Scientist: What is the target, and where does the binder sit?

Colleague: It is a peroxiredoxin from Pseudomonadota, possibly just one domain. The site is mostly helical, mixing small and hydrophobic side chains with charged ones.

Scientist: The target sequence is MVTATRLGKPYCVEIGNGRSVVRSDTHKAGKGGDAGLRPHELLESALAACVCMSVELAAERAGVTLPACTVDVTLERRDVETGFDIALRFVVPLSQAQHILVRDAVRASPVARTLGKPIRIGPATIAHD

The starting minibinder is GREEEFERAVERIYDRFQRRLARSSDPAKVFARFLEEMEAALRKFGLSESNIRLALEVLRLLLVSGGSKEEAVEALKEIFRNQ

Predicted starting complex, target first:
């Protein structure tokens, strides 16, 4: 579970789970700032982080050494679907064995599998303290 | 040739796995048996220990992600070719 709490400036929030915190921010109508990632960038980040971790774990389990990697995720909103484009960049070319492993590790990424299922967003509960 | 024999062996093991899975109340045991049978076949066809380890992990990843038999067979053929 994560909790977002407004920090007093327009749109800026602190998001935590009791152990770690990150900030989110945005610009709208001449207000807000760049104190953190935008909400859709946080969604991209969840997938990018999971892909990084999944590739590392798969390499460890397979006994394969991988070059250093950067993962870019771009969220694309369309009328009938939302897509995520995943691009991995390695500092050197991959062997065929490395390529096969990375391809299948990305597909098996838990966040990728979660985002690939139908998503239900239930009605919000509105309460007071 | 050799690749075709390899493909048929992998397909037979995969088909057995699917039949067992359809009848079983214990998918974990069926999966473990599938990997054991596949490991033995990969070794029989002369794959190195490193390529066997790779092939088994690739199969695991494909099963977790809902990959098809055809995807699994093609991935194993690619590993066999590049050995």
């Amino acid at each position: 579970m994560v909790t977002a709490t407004r920090l007093g400036k327009p749109y800026c929030v602190e998001i935590g789970n009791g152990r770690s915190v990150v900030r989110s921010d945005t610009h709208k109508a001449g207000k807000g700032g760049d104190a953190g990632l935008r909400p859709h960038e946080l969604l991209e980040s969840a997938l990018a982080a999971c892909v990084c971790m999944s590739v590392e774990l798969a390499a460890e389990r397979a006994g394969v050494t991988l070059p250093a990697c950067t993962v870019d995720v771009t969220l694309e909103r369309r009328d009938v679907e939302t897509g995520f484009d995943i691009a991995l960049r390695f500092v050197v070319p991959l062997s065929q064995a490395q390529h096969i492993l990375v391809r299948d590790a990305v597909r098996a990424s838990p966040v990728a599998r979660t985002l690939g299922k139908p998503i239900r967003i239930g009605p919000a509960t509105i309460a007071h303290d | 040739g050799r690749e075709e024999e390899f493909e048929r062996a992998v397909e037979r093991i995969y088909d057995r796995f699917q039949r067992r899975l359809a009848r079983s109340s214990d998918p974990a045991k069926v999966f473990a048996r599938f990997l054991e049978e596949m490991e033995a076949a990969l070794r029989k066809f002369g794959l190195s220990e490193s390529n066997i380890r790779l092939a088994l992990e690739v199969l695991r990843l494909l099963l977790v992600s809902g990959g098809s038999k055809e995807e699994a067979v093609e991935a194993l053929k690619e590993i066999f070719r590049n050995q």

How should I read the results?

Colleague: All structures and outcomes here are computed, and none is measured. The binder engages through helices 3 and 4, and each mutant is compared with the running best, initially the starting design.

Scientist: Take E57D+L62F+V64I. In helix 3, E57 rests against target R61 and A62, L62 against D104, and V64's backbone hydrogen-bonds to R113.

Colleague: The mutant is predicted to be very damaging. No reliable pose emerges, so I cannot single out a change.

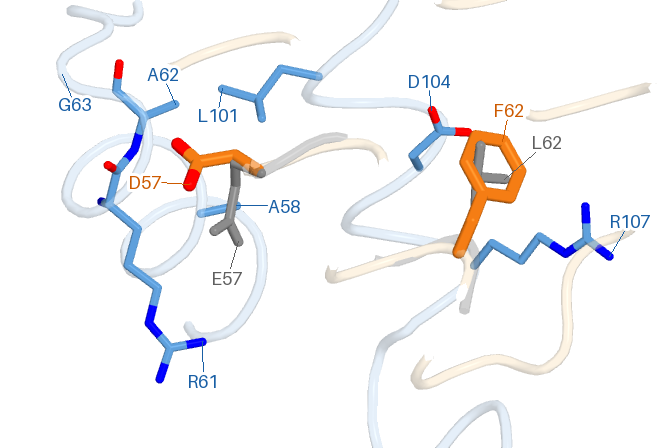
E57D and L62F overlaid on the earlier pose near target R61, A62 and D104, with old side chains gray, new ones orange and target residues blue. Throughout, dashed lines are the polar contacts of just the one model drawn; a bond that most other predictions lack is treated as absent in the text.

Scientist: What about S65N+E71D? S65 touches target R107 and A108, and E71, in helix 4, forms a salt bridge with R107.

Colleague: That is expected to hurt badly, leaving the placement uncertain. Asparagine may crowd the site, or the shorter aspartate may miss R107.

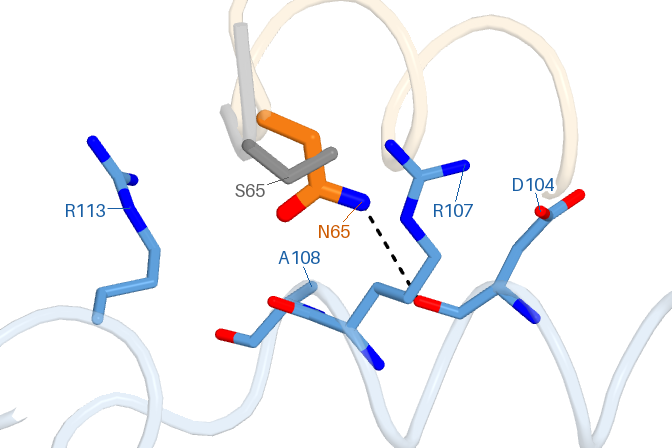
S65N beside target R107 and A108.

Scientist: And E57D+L62M+E78H? Besides the E57 and L62 contacts, this involves E78, which touches target I100 and pairs with R103.

Colleague: It is far inferior by the score, with no dependable pose. Histidine removes the charge facing R103, though any of the changes could be responsible.

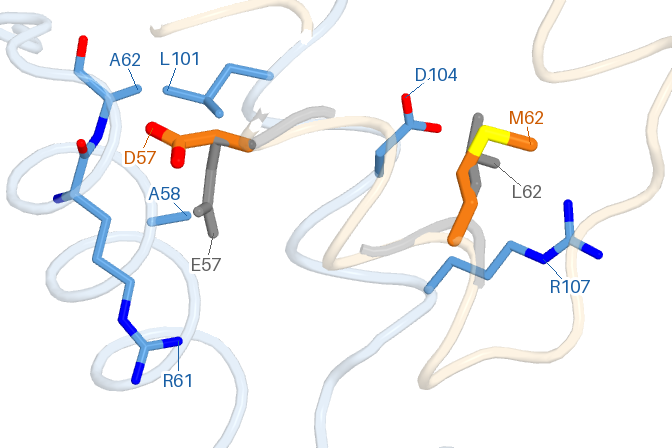
E57D and L62M overlaid on the earlier pose near target R61, A62 and D104.

Scientist: Next is E3A+L54F+Q83N. Only L54 has steady contacts, with target A97 and L101.

Colleague: These are predicted to destabilize the complex greatly. The binder's position is unresolved, so contacts offer no explanation.

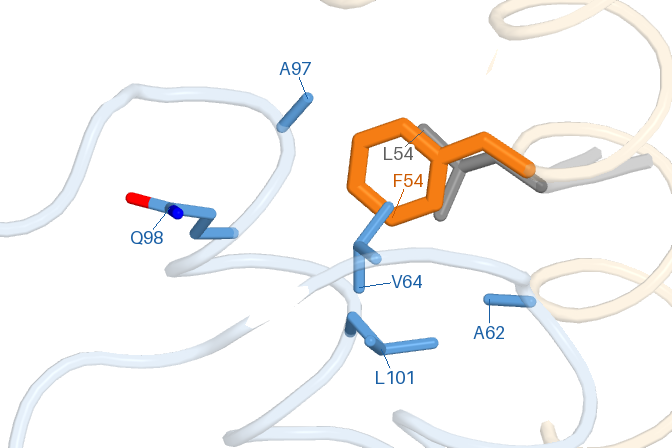
L54F near target A97 and L101.

Scientist: How does R53A+L62E+E71M fare? R53 hydrogen-bonds to the backbone of target E60 and R61, L62 meets D104, and E71 pairs with R107.

Colleague: It is predicted to weaken binding sharply, and no pose is trustworthy. Placing an acid beside D104 while removing a salt bridge is a plausible cause.

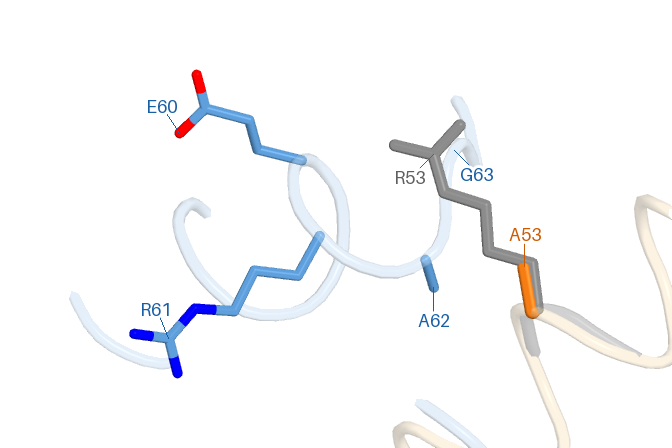
R53A beside target E60, R61, A62 and G63.

Scientist: Consider Y14F+S65N. Y14, in helix 1, has no steady target contact, while S65 meets R107 and A108.

Colleague: This pair is much inferior by the score and has no settled pose. S65N recurs, making it a suspect, but Y14F could affect the fold.

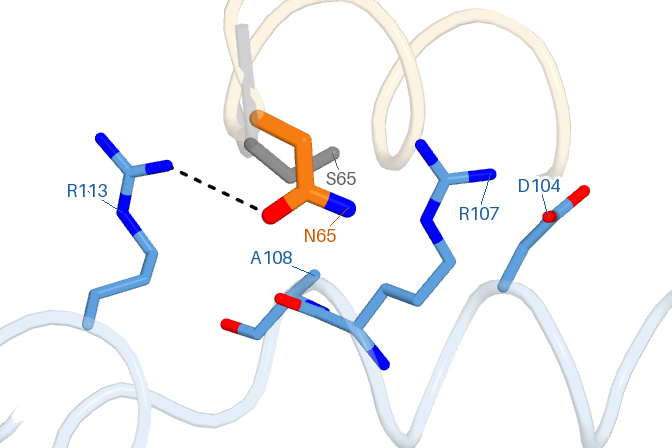
S65N near target D104, R107 and A108.

Scientist: What about L54F+E71D, replacing the leucine against target A97 and L101 and the glutamate paired with R107?

Colleague: Together they are predicted to strengthen binding greatly, and become the running best. F54 lies against target V64, A97 and Q98, with a backbone hydrogen bond to A62. D71 touches I100 and switches its salt bridge to R103. Binder A75 gains contact with A97, while L61 leaves D104 and A108. The ring may fill its hydrophobic patch better as the shorter acid suits a shifted pose. Each change appeared in a losing mutant, so the combination probably matters.

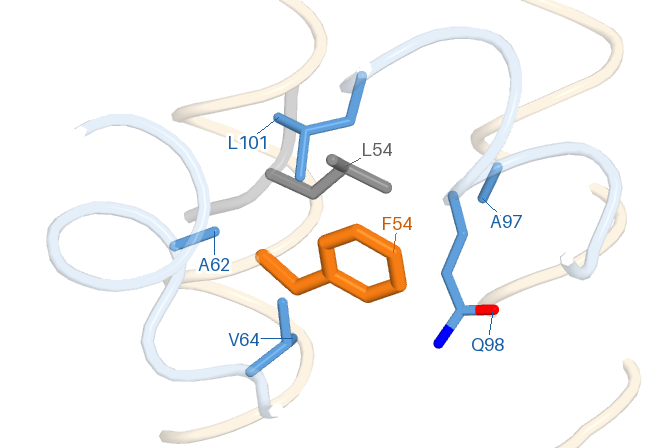
L54F among target A62, V64, A97, Q98 and L101.

Scientist: On that background, take V64L+S65N. Binder V64 now grazes target A108 and R113, and S65 meets D104 and R107.

Colleague: They are expected to hurt considerably. L64 only skims R113, while N65 adds hydrogen bonds to D104 and R107. Those contacts don't explain the loss.

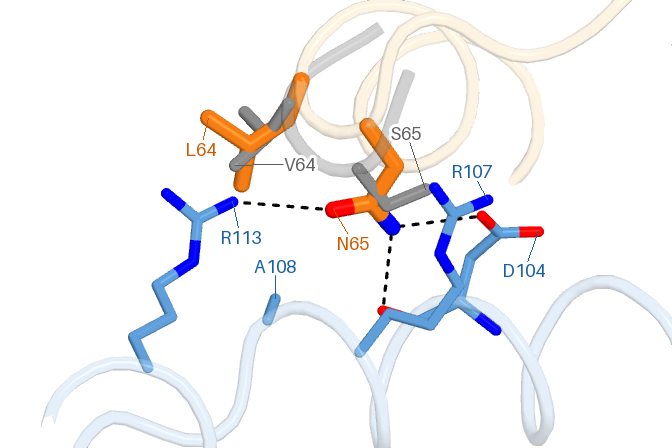
V64L and S65N near target D104, R107, A108 and R113.

Scientist: And V10T+S65N, pairing that same serine with a helix 1 valine that has no steady target contact?

Colleague: This is predicted to be damaging, though less severely. N65 again bonds to D104 and R107, but binder E78 loses a hydrogen bond to target S95. Asparagine may nudge the binder out of position, although V10T could contribute.

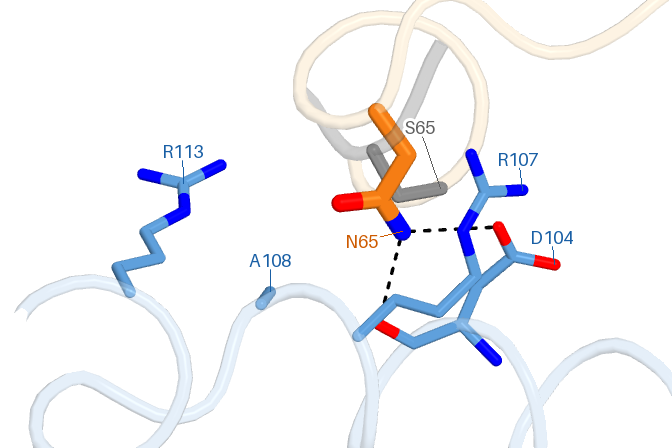
S65N facing target D104 and R107.

Scientist: Now F54H+E74S. F54 sits against target V64, A97 and Q98, and E74 brushes Q96.

Colleague: The prediction is a strongly destabilized complex, without a reliable pose. A smaller, polar ring probably suits that hydrophobic patch poorly, but the change isn't isolated.

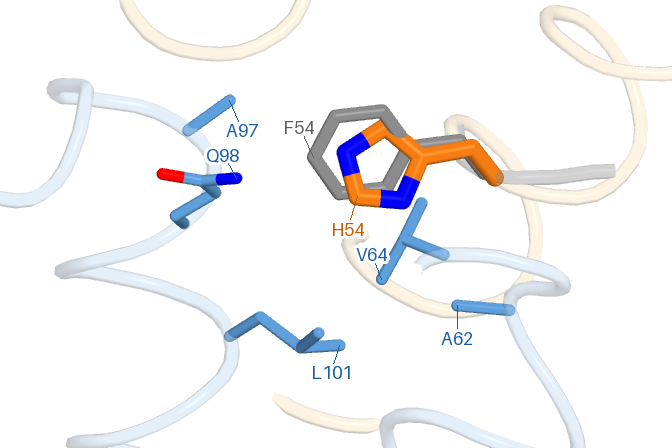
F54H overlaid on the earlier pose near target V64, A97, Q98 and L101.

Scientist: What of E57L+I79G? E57 touches target R61, A62 and L101, and I79 touches A97.

Colleague: By the score it is far inferior, and its placement is unclear. Leucine removes an acid near R61, while glycine gives up hydrophobic contact and may loosen helix 4.

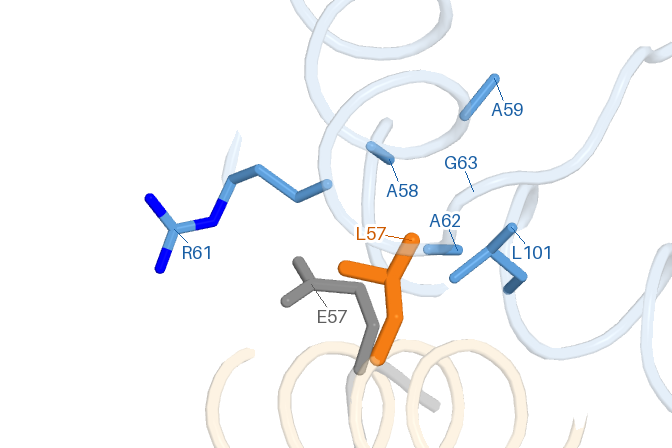
E57L overlaid on the earlier pose near target R61, A62 and L101.

Scientist: Take E57N+E74H+E78I. E57 lies by target R61, E74 brushes Q96, and E78 hydrogen-bonds to S95 and the backbone of Q96 and A97.

Colleague: Binding is predicted to weaken greatly, with no convincing pose. Isoleucine cannot make E78's side-chain hydrogen bonds, which is one possible reason.

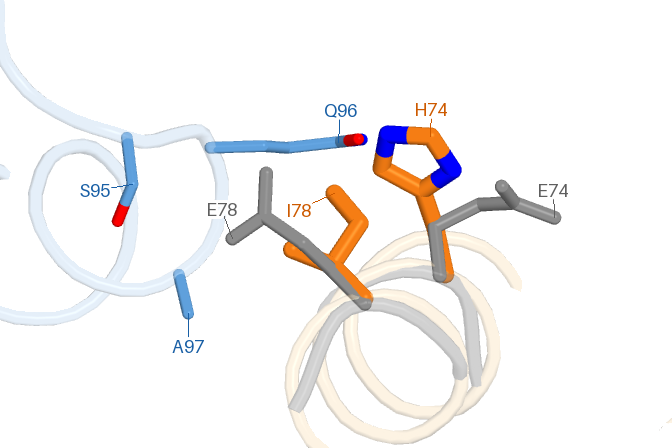
E74H and E78I overlaid on the earlier pose near target S95, Q96 and A97.

Scientist: And R60H+V64A? Binder R60 sits near the like charge of target R61, and V64 grazes A108 and R113.

Colleague: That is expected to hurt a great deal, and the pose becomes uncertain. Easing repulsion sounds useful and V64 has little contact, so the cause is unclear.

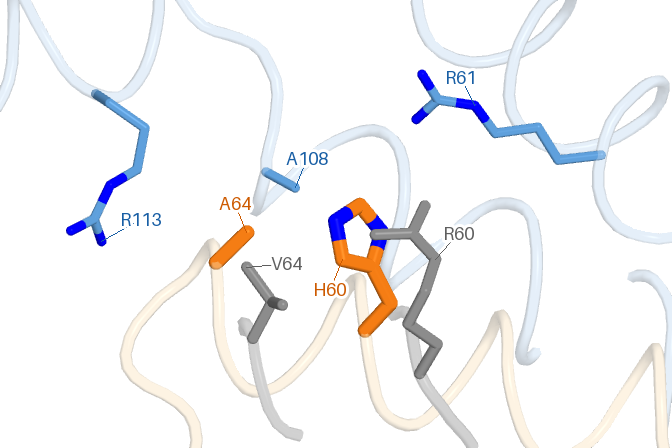
R60H and V64A near target R61, A108 and R113.

Scientist: How about L62G+G67S+E74S? L62 skims target I100, R103 and D104, loop residue G67 has no steady contact, and E74 brushes Q96.

Colleague: The mutant is predicted to be advantageous and becomes the running best. S67 hydrogen-bonds to R103 and D104, S74 hydrogen-bonds to Q96, and G62 only grazes D104. Small hydroxyl groups seem to suit this polar edge, perhaps with glycine making room, but the credit is shared.

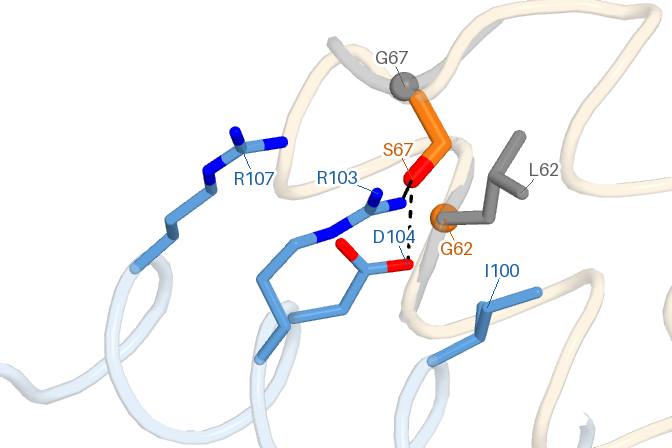
L62G and G67S near target I100, R103, D104 and R107.

Scientist: From there, consider R53I+S67Q. R53 bonds to the backbone of target E60 and R61, and S67 to R103 and D104.

Colleague: They are predicted to be tolerated, about level with the running best, which stays. I53 keeps only contact with A62, Q67 bonds only to D104, and binder D71 regains I100. The lost hydrogen bonds appear dispensable here.

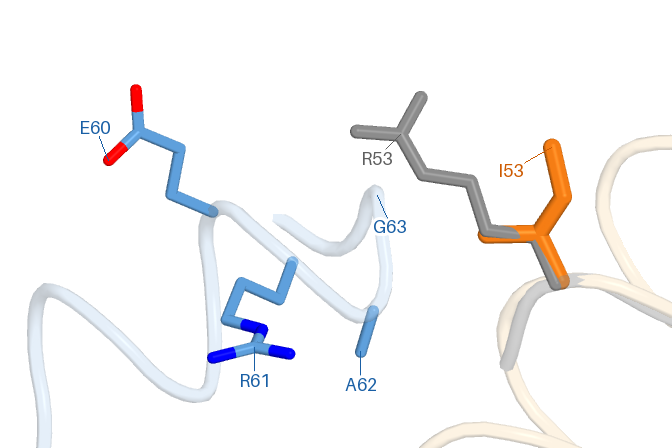
R53I beside target E60, R61, A62 and G63.

Scientist: What about G62S+I79F? G62 grazes target D104, and I79 rests on A97.

Colleague: This is predicted to be highly damaging. Both positions keep their partners, but hydrogen bonds vanish between binder S65 and target D104, S67 and R103, and E78 and S95. Added bulk at either position may displace the binder.

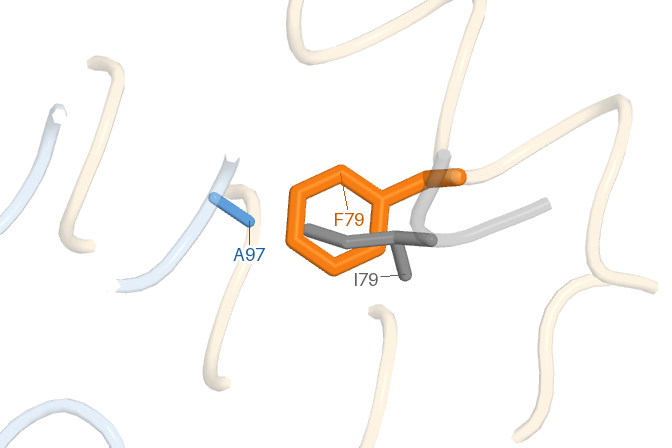
I79F against target A97.

Scientist: Which design is best overall?

Colleague: The one carrying L54F+L62G+G67S+E71D+E74S. It is far superior to the start by the score, with a confidently predicted interface.

Its sequence is GREEEFERAVERIYDRFQRRLARSSDPAKVFARFLEEMEAALRKFGLSESNIRFALEVLRLGLVSGSSKEDAVSALKEIFRNQ

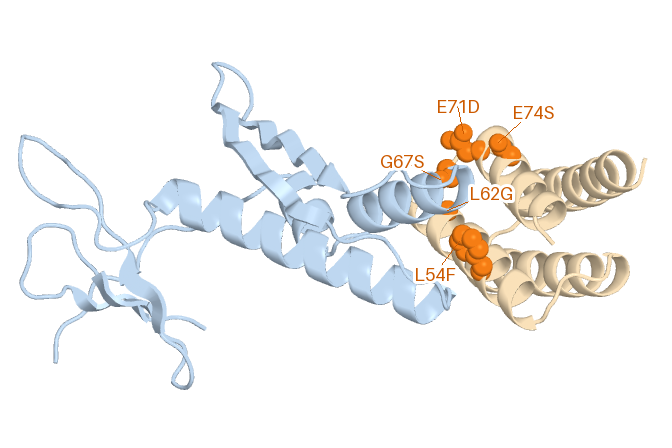
The whole final complex, with the target pale blue, the binder pale orange and side chains that differ from the start as orange spheres.

Scientist: So what does this target want from a binder?

Colleague: The predictions favor hydrophobic cover for target V64, A97 and L101, with phenylalanine at binder position 54 supported by V58, A75 and I79, and L61 against target D104 and A105. Around that, they favor a short acid at 71 for R103, glutamate at 78 for S95 and the neighboring backbone, and glutamate at 57 beside R61. Serines at 65, 67 and 74 supply hydrogen bonds to D104, R103 and Q96, with glycine at 62. Positions 53 and 67 allow some latitude.

The predictions disfavor mutants with asparagine at 65, histidine at 54, or replacements for binder E57, V64, E78 or I79. Those changes always came with others, so each warning is tentative, and extra hydrogen bonds alone do not ensure stronger predicted binding.